# Changes to a minibinder against 4a-hydroxytetrahydrobiopterin dehydratase

The target is 4a-hydroxytetrahydrobiopterin dehydratase.

Target sequence: MFVRFIVLLLVSFNQGFAKTCKLSEAELSQALPHLEAAGWALTETGDAIERIFTFSDSNEAFGFMTRCALKAESINHHPKWSNVYNRVAVTLTTHDVGGLSNLDLNMAVFMVELAG

Starting binder sequence: SEEEMEIDQLANMGRAIMKEIRRRGMSEAELERLYREVAKLATPEQVENTIRATERAIARLEREAPGDPRIRPLRELLEILRRIREQSRKLAAQ

Co-folded model of the target and the binder:
Amino acid sequence: MFVRFIVLLLVSFNQGFAKTCKLSEAELSQALPHLEAAGWALTETGDAIERIFTFSDSNEAFGFMTRCALKAESINHHPKWSNVYNRVAVTLTTHDVGGLSNLDLNMAVFMVELAG
Amino acid sequence: SEEEMEIDQLANMGRAIMKEIRRRGMSEAELERLYREVAKLATPEQVENTIRATERAIARLEREAPGDPRIRPLRELLEILRRIREQSRKLAAQ
């Protein structure tokens, strides 16, 4: 867990976020085991990652979403998500590239860091 | 700016890693094993590039904003990365 989290941070940083870039097969293959260790799952279509975040109460869930929204605005990349009281279901994908991009990876890492 | 966002990302990395190290109360032996395991999974290029970016971020902040609270977590990250690089070099020598 902790080892793979550090590797994920390094992989994410080295992908950047200044431009939207589709992850290559090699880049995805390197990142995916670490994303999975952090609770993300690749969808059956292979073009998105999903995770459910569960909090102690609805206030914590809303606070998580608010802070994620600020991050999403700063990099101009927004998740598909829903909230039911203490649960936040998140899907990350990049329509412009038809799959996963460096921005999905950046956002995924930020959410894991925040949920902590 | 792109550079400010990069500095924030690096500082957040330092904070996140150090928070977990402190929470676990890791001994030096445990840290050495942690860094060795990270070195097996991250590429030497990824580690080196992150070191260089962290050094640039520290240098810029120390010159332009020496009281910036991001400096401490950046310095902590740099130490961690250098120790991971040491482990990577030891693995390559085998």
């Amino acid at each position: 867990m902790f080892v793979r989290f550090i590797v994920l941070l390094l992989v994410s940083f080295n992908q950047g976020f200044a431009k939207t870039c589709k992850l290559s097969e090699a880049e995805l293959s390197q990142a995916l085991p670490h994303l999975e260790a952090a609770g993300w799952a690749l969808t059956e279509t292979g073009d998105a990652i999903e995770r459910i975040f569960t909090f102690s109460d609805s206030n914590e869930a809303f606070g998580f979403m608010t802070r994620c929204a600020l991050k999403a605005e700063s990099i101009n990349h927004h998740p598909k998500w829903s909230n039911v009281y203490n649960r936040v279901a998140v899907t990350l994908t990049t329509h412009d590239v038809g799959g996963l991009s460096n921005l999905d990876l950046n956002m995924a890492v930020f959410m894991v860091e925040l949920a902590g | 700016s792109e550079e400010e966002m990069e500095i924030d990302q690096l500082a957040n990395m330092g904070r996140a890693i150090m928070k977990e190290i402190r929470r676990r109360g890791m001994s030096e032996a445990e840290l050495e094993r942690l860094y060795r395991e990270v070195a097996k999974l991250a590429t030497p290029e990824q580690v080196e590039n992150t070191i260089r970016a962290t050094e640039r971020a520290i240098a810029r902040l120390e010159r332009e904003a020496p009281g910036d609270p991001r400096i401490r977590p950046l310095r902590e990250l740099l130490e961690i990365l250098r120790r991971i690089r040491e482990q990577s070099r030891k693995l390559a020598a085998q």

All structures and binding outcomes described here are computational predictions, and none has been measured.

## Step 1: Q9F, N12L, E20G and Y35F

Computed binding is tighter with Q9F, N12L, E20G and Y35F, and the variant becomes the running best. In the binder's first helix, Q9 lies against target F13 and F17. The larger, nonpolar F9 keeps these partners and also reaches target L9, S12, N106 and V109. Binder L12 grazes target L9 and F110, G20 gives up most of the glutamate's contact with target F2, and position 35 stays off the interface. Binder K19 also gains a salt bridge to target E113. The aromatic ring is a plausible source of the gain, but no change is isolated.

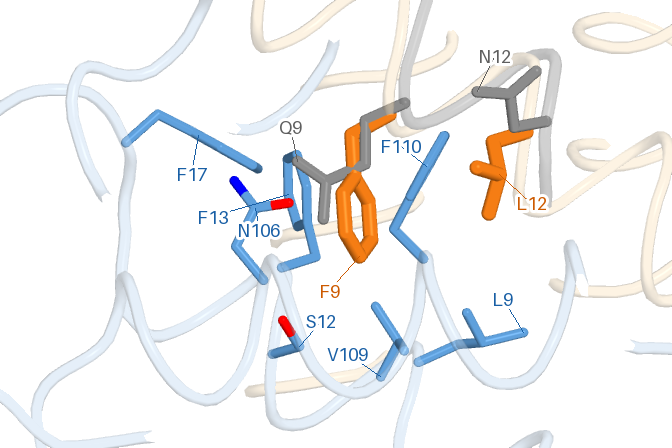
Q9F and N12L are shown near target L9, F13, F17 and F110, with old side chains in gray, new ones in orange and target residues in blue. Each close-up shows one of several predicted models, with close polar atoms joined by dashes; the text follows the consensus of the predictions, so the two can differ.

## Step 2: R52A

As a result of R52A, predicted affinity is neither gained nor lost, and the running best stands. Neither arginine nor alanine at this position in the binder's third helix makes lasting contact with the target, which suggests that the long, charged side chain is dispensable.

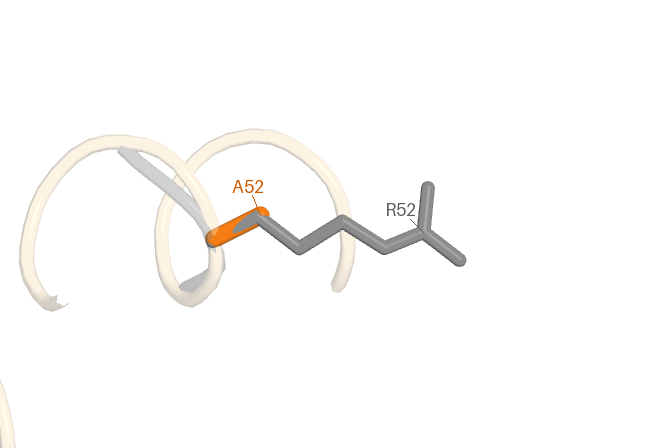
R52A is shown, with no target residue near enough to be drawn.

## Step 3: E2A and A53G

The binder with E2A and A53G is expected to bind more avidly than the running best, and replaces it. Near the binder's N-terminus, A2 rests on target A18 as the glutamate did, without bringing a charge to that nonpolar residue. In the third helix, G53 only brushes target F13, against which the alanine packed. Binder M5 regains a contact with target I75, but others are lost, and the contacts do not clearly explain the improvement.

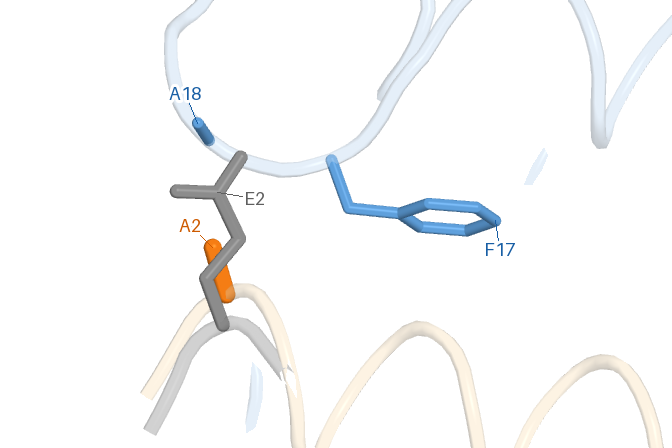
E2A is shown beside target F17 and A18.

## Step 4: A2I

A2I is predicted to impair binding and is not retained. Binder I2 meets target A18 just as alanine does, so its extra bulk finds no new partner. Isoleucine's branched side chain may suit the start of the helix less well, although the contacts reveal no cause.

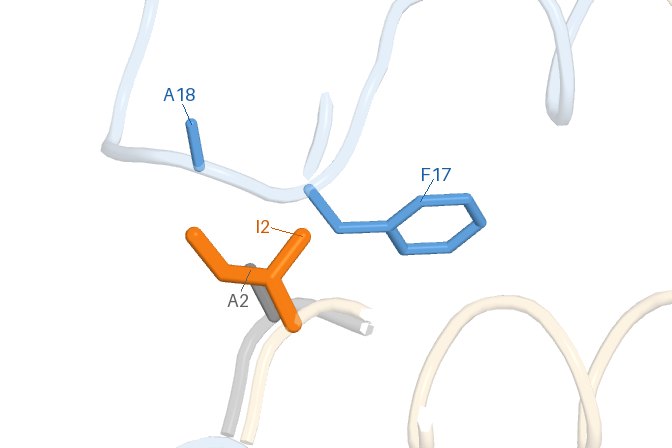
A2I is shown beside target F17 and A18.

## Step 5: K19F, I21V, L41I and G53S

Together, K19F, I21V, L41I and G53S are predicted to hurt binding severely, and all are discarded. Binder F19 cannot form the lysine's salt bridge to target E113. In the second helix, binder I41 keeps target V7 but loses H34. Binder V21 still meets target F2, and S53 restores packing on target F13. Elsewhere, binder F9 loses target S12 and V109. The missing charge pair and the reduced packing could both contribute.

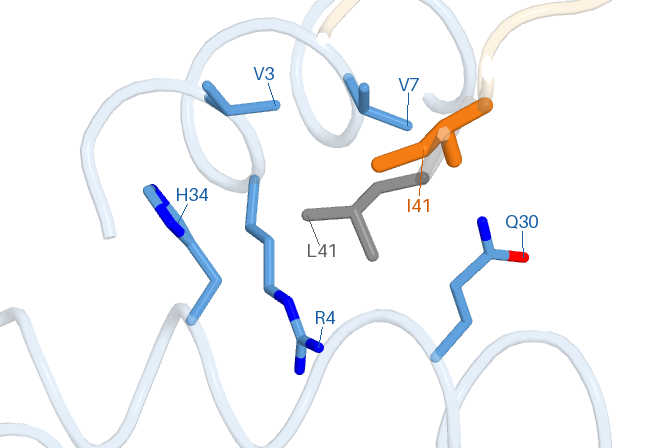
L41I is shown among target V3, R4, V7, Q30 and H34.

## Step 6: L12F

The L12F variant is predicted to bind more strongly and becomes the running best. Binder L12 only skims target L9, V109 and F110, whereas F12 packs against all of them and against E113. The neighboring binder F9 also recovers its contact with target N106. Since this change is made alone, it offers good evidence that a broad ring fills a largely hydrophobic patch that leucine can scarcely reach.

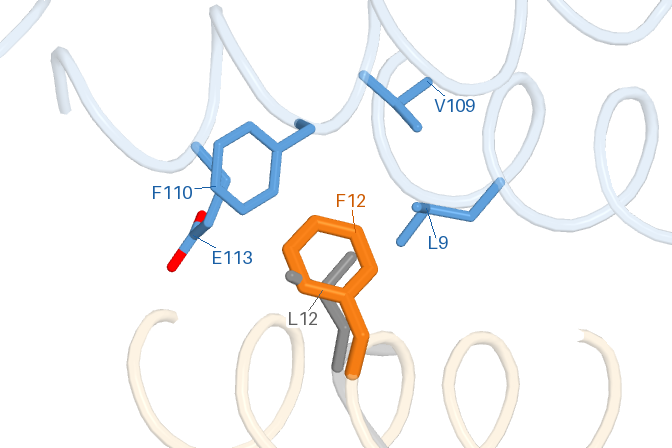
L12F is shown against target L9, V109, F110 and E113.

## Step 7: A2V, F12K, K19P and M26H

Computed binding is far weaker with A2V, F12K, K19P and M26H, so the running best is unchanged. Binder K12 makes only glancing contact with target F110 and E113, giving up the ring's packing. Binder P19 loses the salt bridge to target E113 and puts a proline, which lacks a backbone amide hydrogen, within the first helix. In the following loop, H26 loses the methionine's contact with target F2, while binder V2 still meets target A18. The blame cannot be divided among these changes.

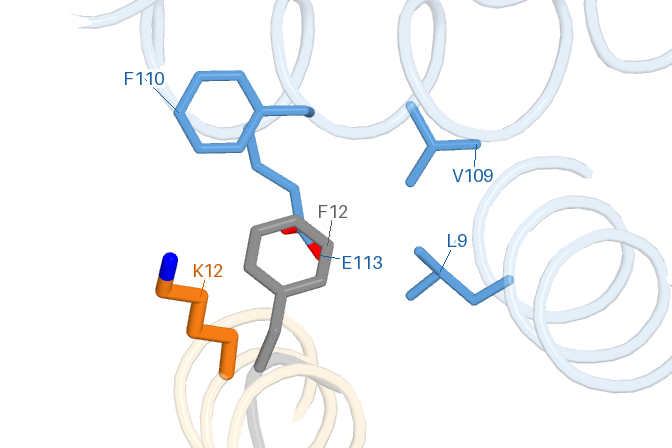
F12K is shown beside target L9, V109, F110 and E113.

## Step 8: I21L, L41I, A42V and N49P

As a result of I21L, L41I, A42V and N49P, predicted affinity falls, and none is carried forward. Binder L21 keeps target F2, and V42, in a loop, packs on target V7 and L10, which alanine only grazed. However, binder I41 again loses target H34, and P49 removes the asparagine's hydrogen bond to target N14 while possibly straining the third helix. These losses may outweigh the added packing.

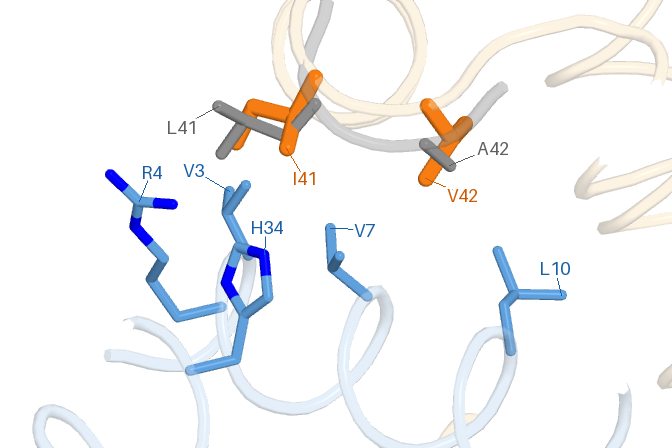
L41I and A42V are shown near target R4, V7, L10 and H34.

## Step 9: L31K

The binder with L31K is expected to bind less avidly than the running best and is set aside. Neither residue at this second-helix position has a steady target contact, although binder F9 loses target N106. The effect is presumably indirect, perhaps because leucine supports the packing of the binder's own helices better than a charged lysine does.

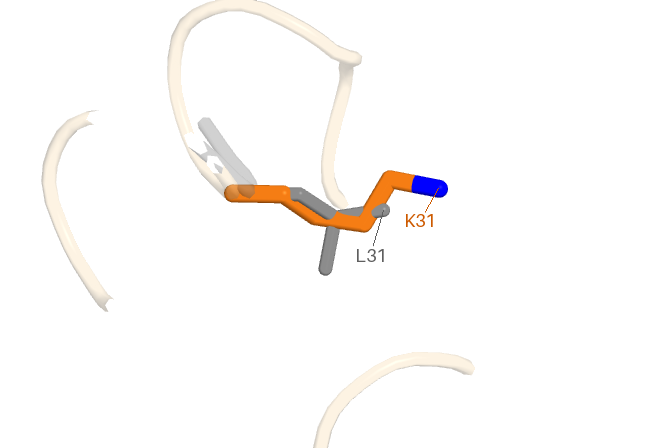
L31K is shown, with no target residue within drawing range.

## Step 10: M13V, K19R, L41F and N49R

The combination of M13V, K19R, L41F and N49R makes no appreciable difference to modelled binding, and the running best is kept. The shorter binder V13 holds target L9 but loses L10, whereas F41 adds target V3 to the leucine's partners R4, V7 and H34. Binder R19 preserves the salt bridge to target E113, and R49 the hydrogen bond to target N14. The changes may each be tolerated, or gains may offset losses.

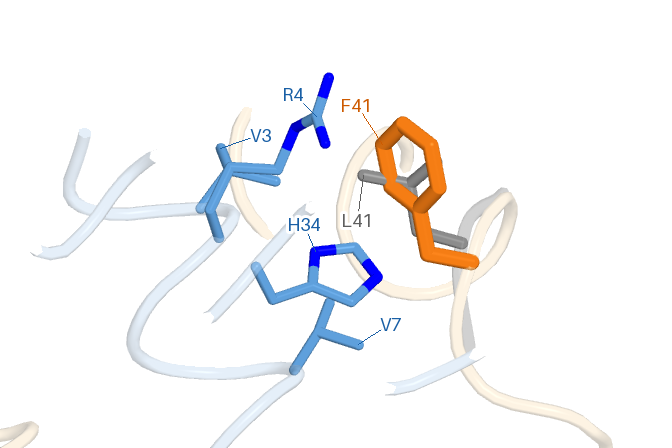
L41F is shown among target V3, R4, V7 and H34.

## Step 11: F9V, L10V, R23Q and T43L

F9V, L10V, R23Q and T43L are predicted to hurt binding greatly and are not adopted. Binder V9 retains only target F17 from the wide surface that phenylalanine covered. Binder V10 still meets target F13, Q23 loses a faint contact with target G116, and L43 brushes target Q30 as threonine did. Losing the ring is the likeliest cause, consistent with step 1, although it is not tested alone.

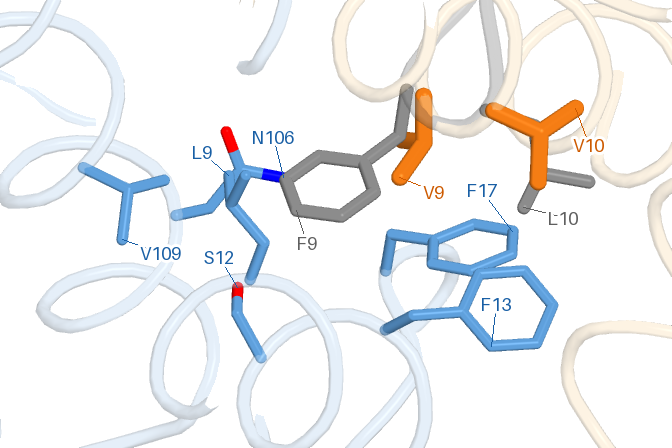
F9V and L10V are shown near target L9, S12, F13, F17, N106 and V109.

## Step 12: E79P

The E79P variant is expected to bind more strongly and is the new running best. Position 79 lies in the binder's fourth helix, where neither residue has a steady target contact. The only new contact is between binder A2 and target F17, far along the chain. Proline might subtly reshape the binder, but the contacts do not account for the gain.

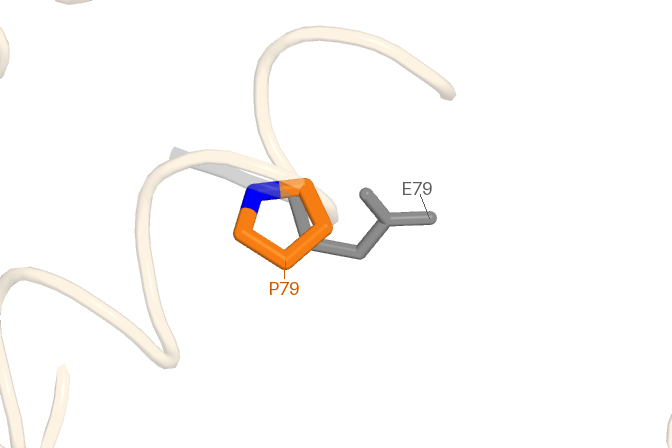
E79P is shown, with no target residue close enough to appear.

## Step 13: K19R

Computed binding is essentially unaltered by K19R, so lysine stays. Both binder side chains form the salt bridge to target E113. As step 10 suggested, either long, positively charged residue appears to serve.

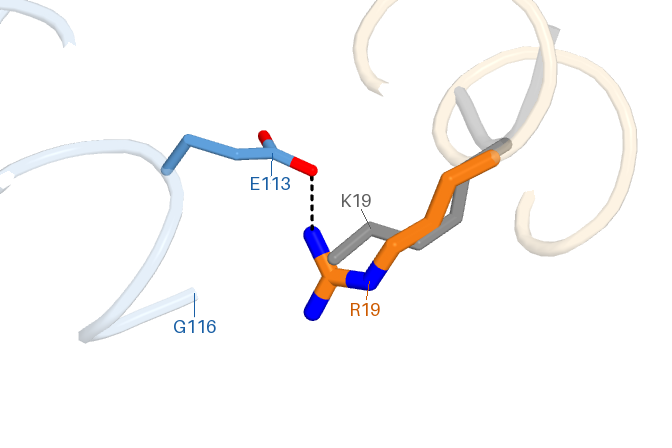
K19R is shown near target E113 and G116.

## Step 14: I21L and Q46E

As a result of I21L and Q46E, much predicted affinity is lost, and both are dropped. Binder L21 still packs on target F2. In the third helix, binder E46 keeps the backbone hydrogen bond to target N14 and touches V11, but loses the hydrogen bond to target Q30. Glutamate lacks glutamine's side-chain hydrogen bond donor and adds a charge, which may explain the loss. Binder A2, F9 and F12 also shed contacts, and a role for I21L cannot be excluded.

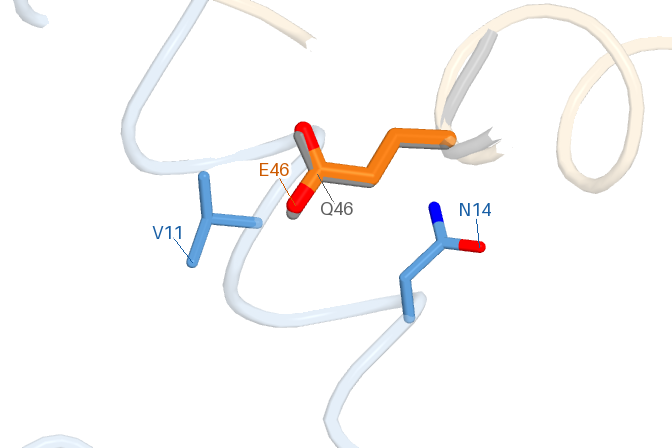
Q46E is shown near target V11 and N14, with the old binder laid onto the new pose.

## Step 15: A16I, I17V, L34F and Q46V

The binder with A16I, I17V, L34F and Q46V is expected to bind far less avidly than the running best, which remains in place. Binder I16 adds contacts with target F5 and L9, V17 loses target L9, and F34 keeps the leucine's partners, target F2, V3 and I6. Binder V46 packs on target L10 and N14, but its side chain cannot hydrogen bond to target Q30. The new nonpolar contacts apparently fail to compensate for what is lost.

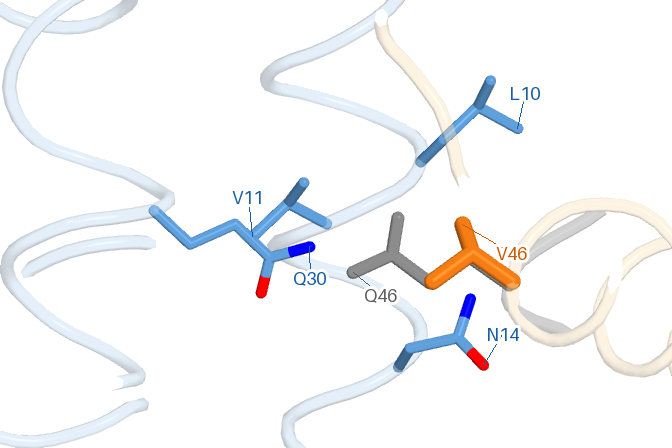
Q46V is shown among target L10, V11, N14 and Q30.

## Step 16: A16K and Q46R

A16K and Q46R are predicted to impair binding severely, and neither is kept. Binder K16 loses the alanine's packing on target E113 and only grazes target F2, F5 and H34. Binder R46 keeps the backbone bond to target N14 but lacks the bond to Q30, and binder F12 loses target F110. A new salt bridge from binder R15 to target E113 does not rescue the design. Acidic, nonpolar and basic replacements of binder Q46 thus all lose the same hydrogen bond, suggesting that the neutral amide matters, though each comes with other changes.

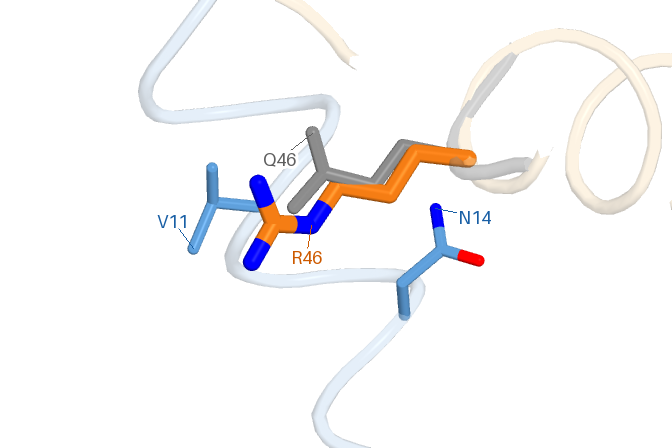
Q46R is shown near target V11 and N14, with the old binder superimposed on the new pose.

## The final design

The best design overall comes from step 12 and carries E2A, Q9F, N12F, E20G, Y35F, A53G and E79P. It is predicted to bind far more strongly than the starting binder, with a confidently modelled interface.

Final binder sequence: SAEEMEIDFLAFMGRAIMKGIRRRGMSEAELERLFREVAKLATPEQVENTIRGTERAIARLEREAPGDPRIRPLRELLPILRRIREQSRKLAAQ

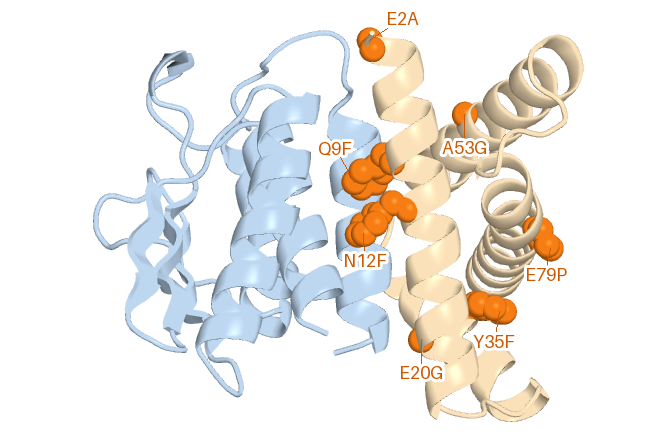
The final complex is shown with the target in pale blue, the binder in pale orange and side chains that differ from the start as orange spheres.

## What the target wants from a binder

The predictions favor hydrophobic coverage of the target's N-terminal helix and the adjoining surface at V109 and F110. Phenylalanine suits binder position 9, against target L9, F13 and F17, and position 12, against target L9, V109 and F110, where the evidence is most direct. Nonpolar binder residues M13, I17, I21, M26, L34 and V38 continue the interface toward target F2. At binder position 41, leucine or phenylalanine reaches target H34, whereas isoleucine does not, and at position 2 alanine is preferred to isoleucine.

The favored polar partners are lysine or arginine at binder position 19 for target E113, glutamine at position 46 for target Q30 and N14, and hydrogen-bonding side chains at positions 49 and 50 for target N14.

The predictions argue against lysine at binder position 31 and, from combined changes only, against shrinking position 9, charging position 12, enlarging A16, replacing Q46, or placing proline at 19 or 49. Proline is nevertheless favored at binder position 79, so residues away from the interface also deserve attention.